Scientist: The target is the endoribonuclease YbeY from Alphaproteobacteria, and the site spans strands, neighbouring loops and a few helix residues. The binder is a 63-residue minibinder.

Target sequence: MNDPCDSRRSSEGSEQDGSEPPSPAAQTIELDVVHEAGDWSSVPDIDNIIRRAAQAAATEPEAELAGASAALALSSDEHVATLNAAYRGKPSPTNVLSFPVASGLPVGSGAQRFIGDIVLAAETVAAEAVAMRIPTSHHLQHLVVHGLLHLVGFDHETDEEATRMEALETRILATLDIADPYAPIEADSEE

Starting binder: MKIHIEPSEDPAFYRLAEHLIKSVGDELDEFYAFEKDGKFVFIIITEEGTYIQRVKAIDPDSQ

Colleague: Both the structures and the changes in binding are computed, not measured. Each step compares one replacement in the binder with the template, meaning the best design so far.

Scientist: Binder H19, in helix 1, hydrogen-bonds to target D32 and rests against it and F114. Could you check whether H19F gives the target a stronger partner than the template?

Colleague: No, a far weaker one is predicted, with no reliable binding arrangement. Phenylalanine keeps a ring but cannot hydrogen-bond to the aspartate, which may matter.

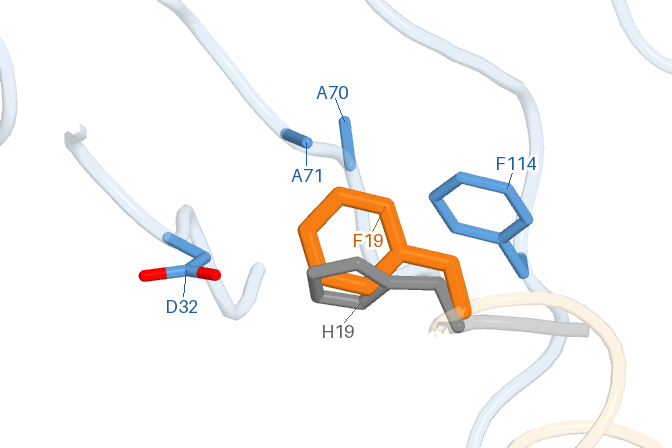
H19F overlaid on the template's pose, with the old side chain gray, the new one orange and target D32, A70, A71 and F114 blue. Here and below, any dashes link polar atoms that lie close in one sampled model; the text counts only contacts that most of the models share.

Scientist: Binder Y51, in strand 4, lies against target L105 and P106. Would the Y51F variant bind less well than the template?

Colleague: No, it is expected to bind about as well, so the template stays. Phenylalanine touches the same pair, suggesting that the hydroxyl adds little.

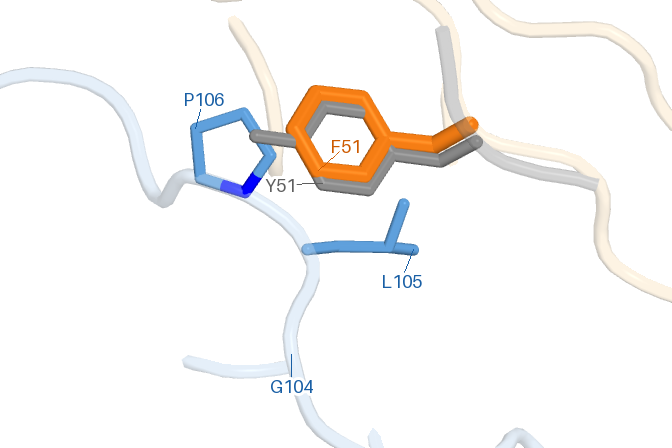
Y51F with target G104, L105 and P106.

Scientist: On that strand, binder Q53 contacts target V101, A102 and L105 and hydrogen-bonds to the A102 backbone. Is Q53V predicted to strengthen or weaken binding?

Colleague: To weaken it greatly, leaving the binder's placement uncertain. A plausible cause is that valine's side chain cannot supply that hydrogen bond.

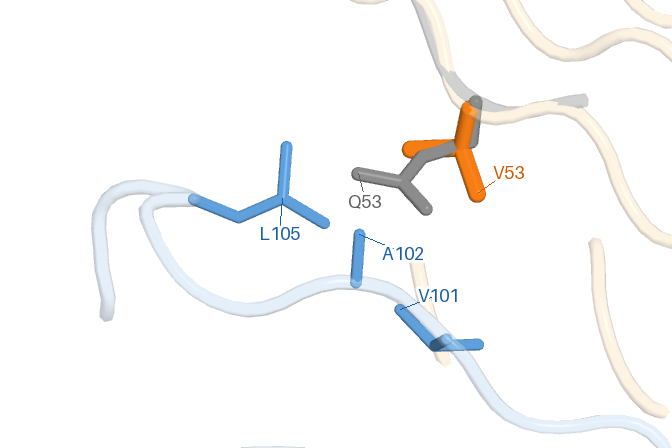
Q53V overlaid on the template's pose, with target V101, A102 and L105.

Scientist: Binder loop residue I58 touches target P100 and shares a backbone hydrogen bond with target S98. Good or bad for binding: I58G?

Colleague: Bad, by prediction. The backbone bond survives, but the P100 contact goes, and the binder loop's hydrogen bonds to target N95 and H156 are lost or rearranged. Isoleucine probably steadies a loop that glycine leaves more flexible.

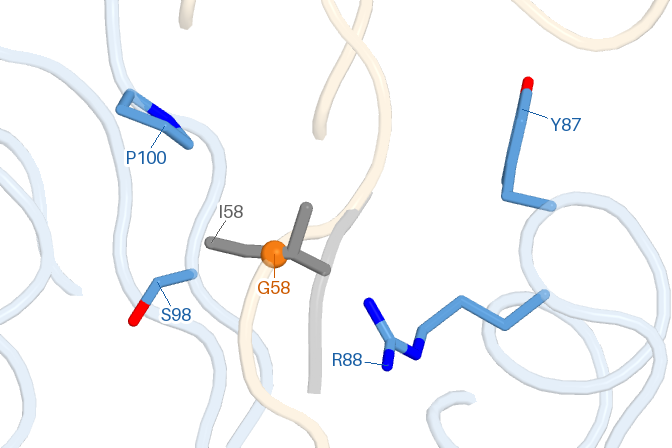
I58G with target Y87, R88, S98 and P100.

Scientist: Binder L16, in helix 1, sits against target F99, F114, G116 and D117. Does L16M give the target a stronger partner?

Colleague: No, an equivalent one in the model, so leucine stays. Methionine reaches all of those except G116, and seems to be an adequate hydrophobic filler of similar size.

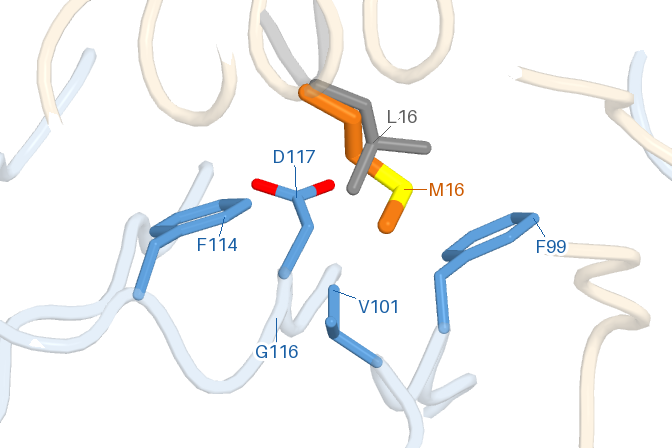
L16M with target F99, F114, G116 and D117.

Scientist: Back to binder H19, with its bond to target D32 and contact with F114. Would the H19Y variant bind less well?

Colleague: Yes, far less well, according to the prediction, and no dependable complex emerges. Tyrosine can hydrogen-bond, but its hydroxyl lies farther out than histidine's nitrogens. Together with H19F, this suggests that ring size and the placement of the polar group matter.

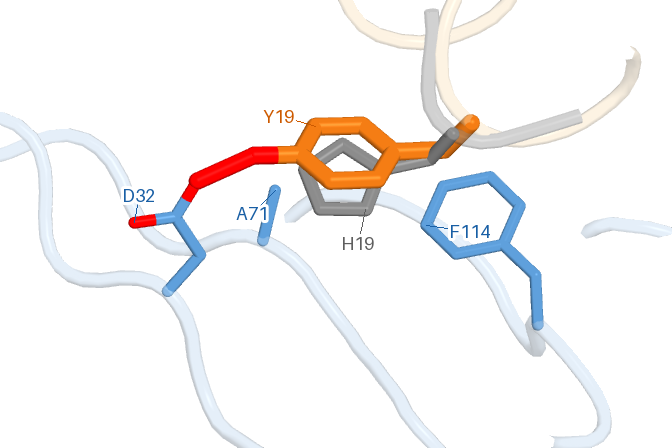
H19Y with target D32, A71 and F114.

Scientist: Binder Q53 still bonds to the backbone of target A102, between V101 and L105. Is Q53K predicted to strengthen or weaken binding?

Colleague: To weaken it sharply. Lysine bonds to the backbone of target S103 instead and keeps L105, but gives up V101 and A102. The long, charged side chain may fit this loop poorly, and its new bond apparently fails to compensate.

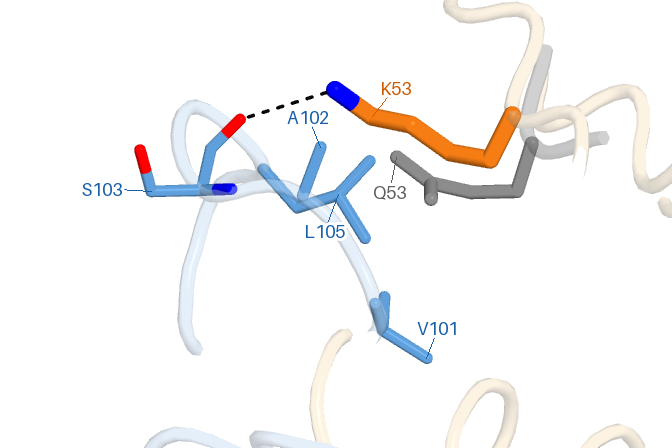
Q53K with target V101, A102, S103 and L105.

Scientist: Binder V24, in helix 1, makes a backbone-to-backbone hydrogen bond with target G108. Good or bad for binding: V24Y?

Colleague: Very bad, as modelled, and the binder has no trustworthy position on the target. The bulky ring might crowd the target loop where the two backbones need to meet.

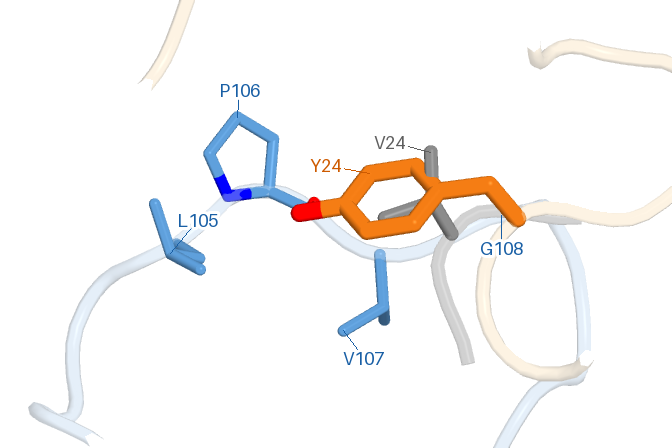
V24Y with target L105, P106, V107 and G108.

Scientist: Binder A12, earlier in that helix, touches target F99. Could you check whether A12N makes a stronger partner?

Colleague: It makes an equivalent one by prediction, and is not kept. Asparagine only grazes target L83, F99 and D117. Binder D10 gains a hydrogen bond to target Y87 while binder P11 leaves target E36, so small changes may cancel.

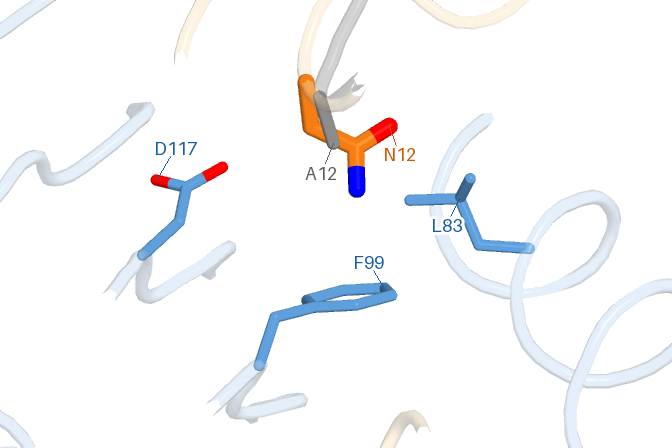
A12N with target L83, F99 and D117.

Scientist: Binder loop residue D59 contacts target Y87 and T94, hydrogen-bonding to T94 and, through its own backbone, to Y87. Would the D59G variant bind less well?

Colleague: No, it is predicted to bind better, and becomes the template. Glycine just brushes target R88, V96 and L97, and binder P60 leaves target H146 and H150. However, target Y87 gains hydrogen bonds from binder D10 and E35 and contact with binder F40. Removing the aspartate may let the binder settle around that tyrosine.

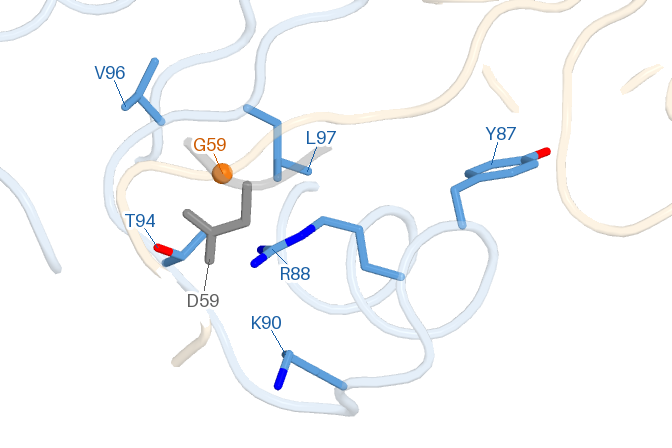
D59G with target Y87, R88, T94, V96 and L97.

Scientist: Binder L16 still meets target F99, F114, G116 and D117. Is L16A predicted to strengthen or weaken binding?

Colleague: To weaken it. Alanine scarcely reaches target F114, and binder R15 loses touch with target V34. Since methionine is tolerated, this patch probably needs a sizeable hydrophobic side chain.

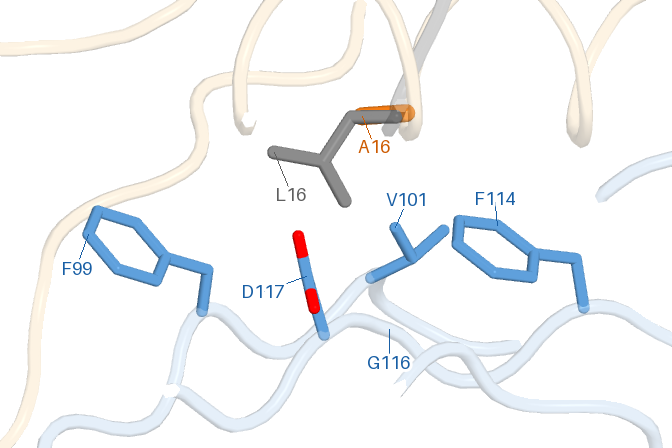
L16A with target F99, F114, G116 and D117.

Scientist: Binder G59 has only glancing contact with target R88, V96 and L97. Good or bad for binding: G59Q?

Colleague: Bad, the model says, so glycine stays. Glutamine lies against target R88, T94 and L97 and hydrogen-bonds to T94, so the added contacts do not explain the result. As glycine also outperforms aspartate, the loop may benefit from flexibility or lack of bulk here.

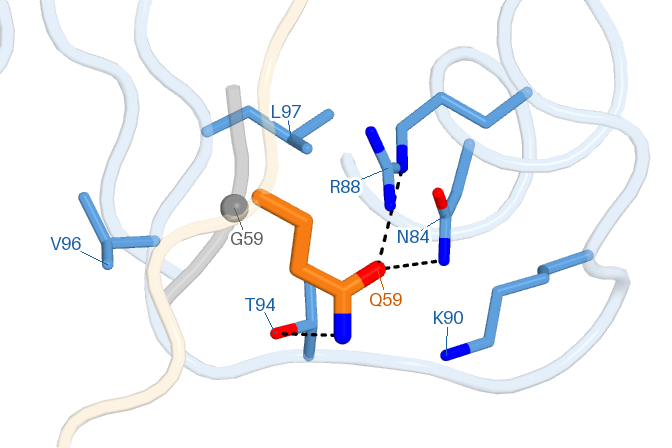
G59Q with target R88, T94, V96 and L97.

Scientist: Binder Y51 has its ring by target L105 and P106. Does Y51P give the target a stronger partner?

Colleague: No, a much weaker one is expected, with no convincing docked structure. Unlike phenylalanine, proline removes both the aromatic ring and a backbone hydrogen-bond donor, and probably distorts strand 4.

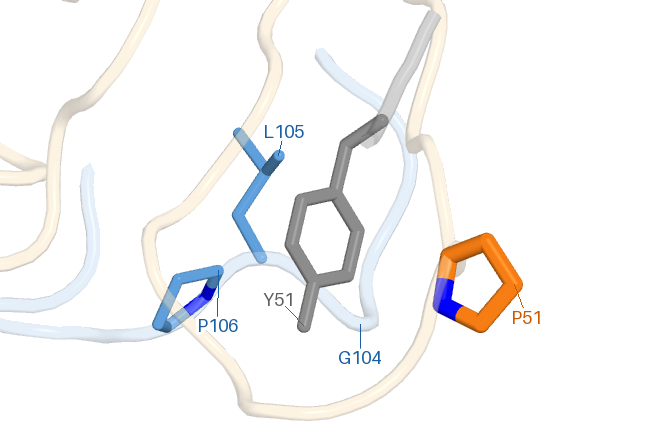
Y51P overlaid on the template's pose, with target G104, L105 and P106.

Scientist: In this template, binder Q53 touches target A102 and L105 and bonds to the A102 backbone. Would the Q53S variant bind less well?

Colleague: No, its computed binding is better, and it joins D59G in the template. Serine keeps that bond and both contacts. Binder V24 and I44 now reach target P106, and binder V55 reaches target P100, though binder Y51 loses target L105. A shorter side chain may draw the surfaces together, provided it makes the bond that valine cannot and lysine does not.

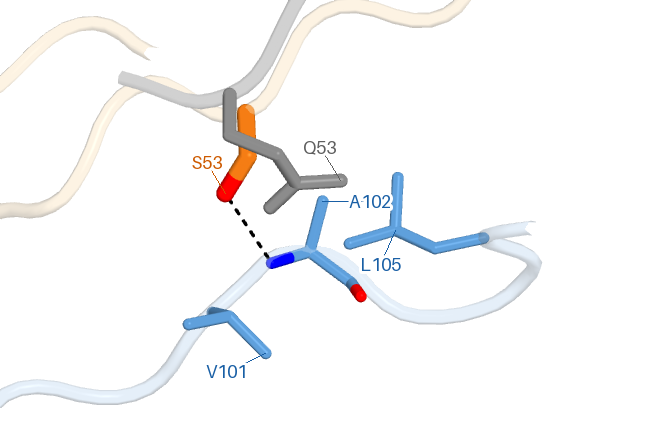
Q53S with target V101, A102 and L105.

Scientist: Binder loop residue A57 nestles against target R88 and F99. Is A57Y predicted to strengthen or weaken binding?

Colleague: To weaken it severely. Tyrosine keeps both contacts, adds target N84, Y87 and L97, and hydrogen-bonds to N84 and R88. Those gains do not explain the drop, though fitting such a large ring may strain the interface.

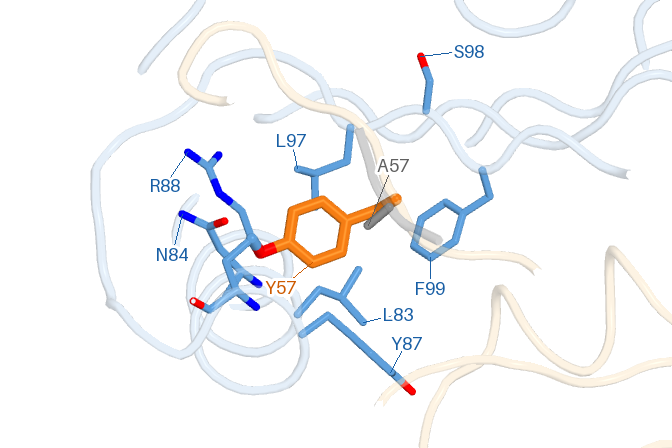
A57Y with target N84, Y87, R88, L97 and F99.

Scientist: Binder A12 now only skims target D117. Good or bad for binding: A12V?

Colleague: Good, by prediction, and it enters the template. Valine fits against target L83, F99 and D117, although binder P11 loses target E36. Its nonpolar branches likely fill space that alanine leaves open and that polar asparagine, in an earlier template, hardly engages.

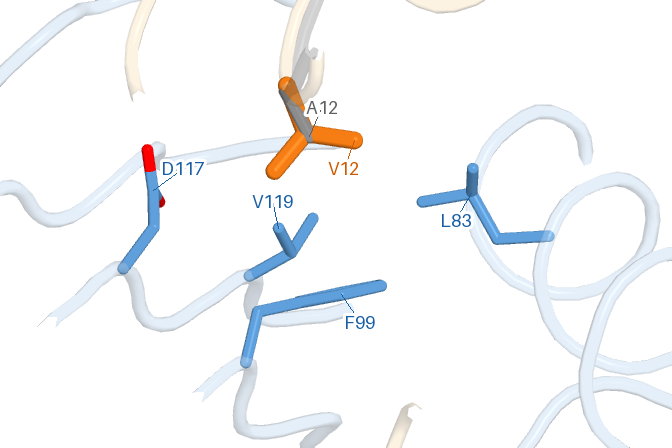
A12V with target L83, F99, D117 and V119.

Scientist: Binder I52, in strand 4, has marginal contact with target A102. Could you check whether I52V makes a stronger partner?

Colleague: It makes an equivalent one in the prediction, so isoleucine stays. Valine's contact is just as faint, suggesting that this side chain contributes little to the interface.

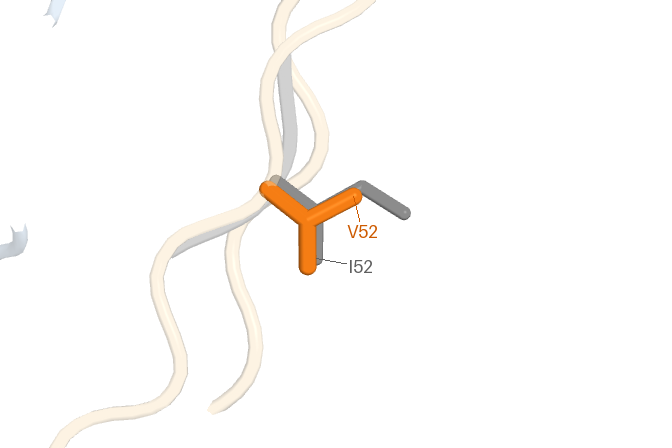
Close-up of I52V.

Scientist: Which design is best overall?

Colleague: The one carrying A12V, Q53S and D59G. Its interface is modelled with confidence, and it is predicted to bind far better than the start.

Final binder: MKIHIEPSEDPVFYRLAEHLIKSVGDELDEFYAFEKDGKFVFIIITEEGTYISRVKAIGPDSQ

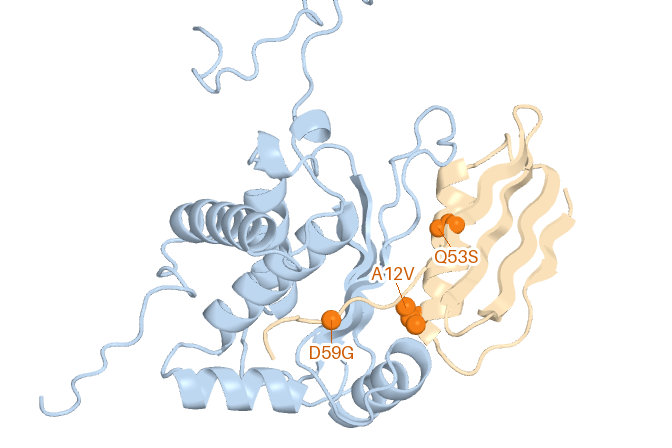
The final complex, with the target pale blue, the binder pale orange and the side chains that differ from the start as orange spheres.

Scientist: What does this target want from a binder?

Colleague: The predictions favor hydrophobic cover for target L83, F99 and F114, with valine at binder position 12 and leucine or methionine at 16. They favor well-placed polar groups too: histidine at 19 for target D32, and serine at 53 for the backbone of target A102. Beside target P106, they prefer compact valine at 24 and an aromatic ring at 51. The binder loop fares best with small alanine at 57, hydrophobic isoleucine at 58 and glycine at 59.

In the final model, binder R15 also forms salt bridges with target E36 and D117, and binder D10, E35 and F40 surround target Y87, though no step tests those positions.

The predictions disfavor phenylalanine or tyrosine at binder position 19, tyrosine at 24 or 57, proline at 51, valine or lysine at 53, aspartate or glutamine at 59, and stripping the bulk from 16 or 58. Extra contacts alone do not ensure better predicted binding.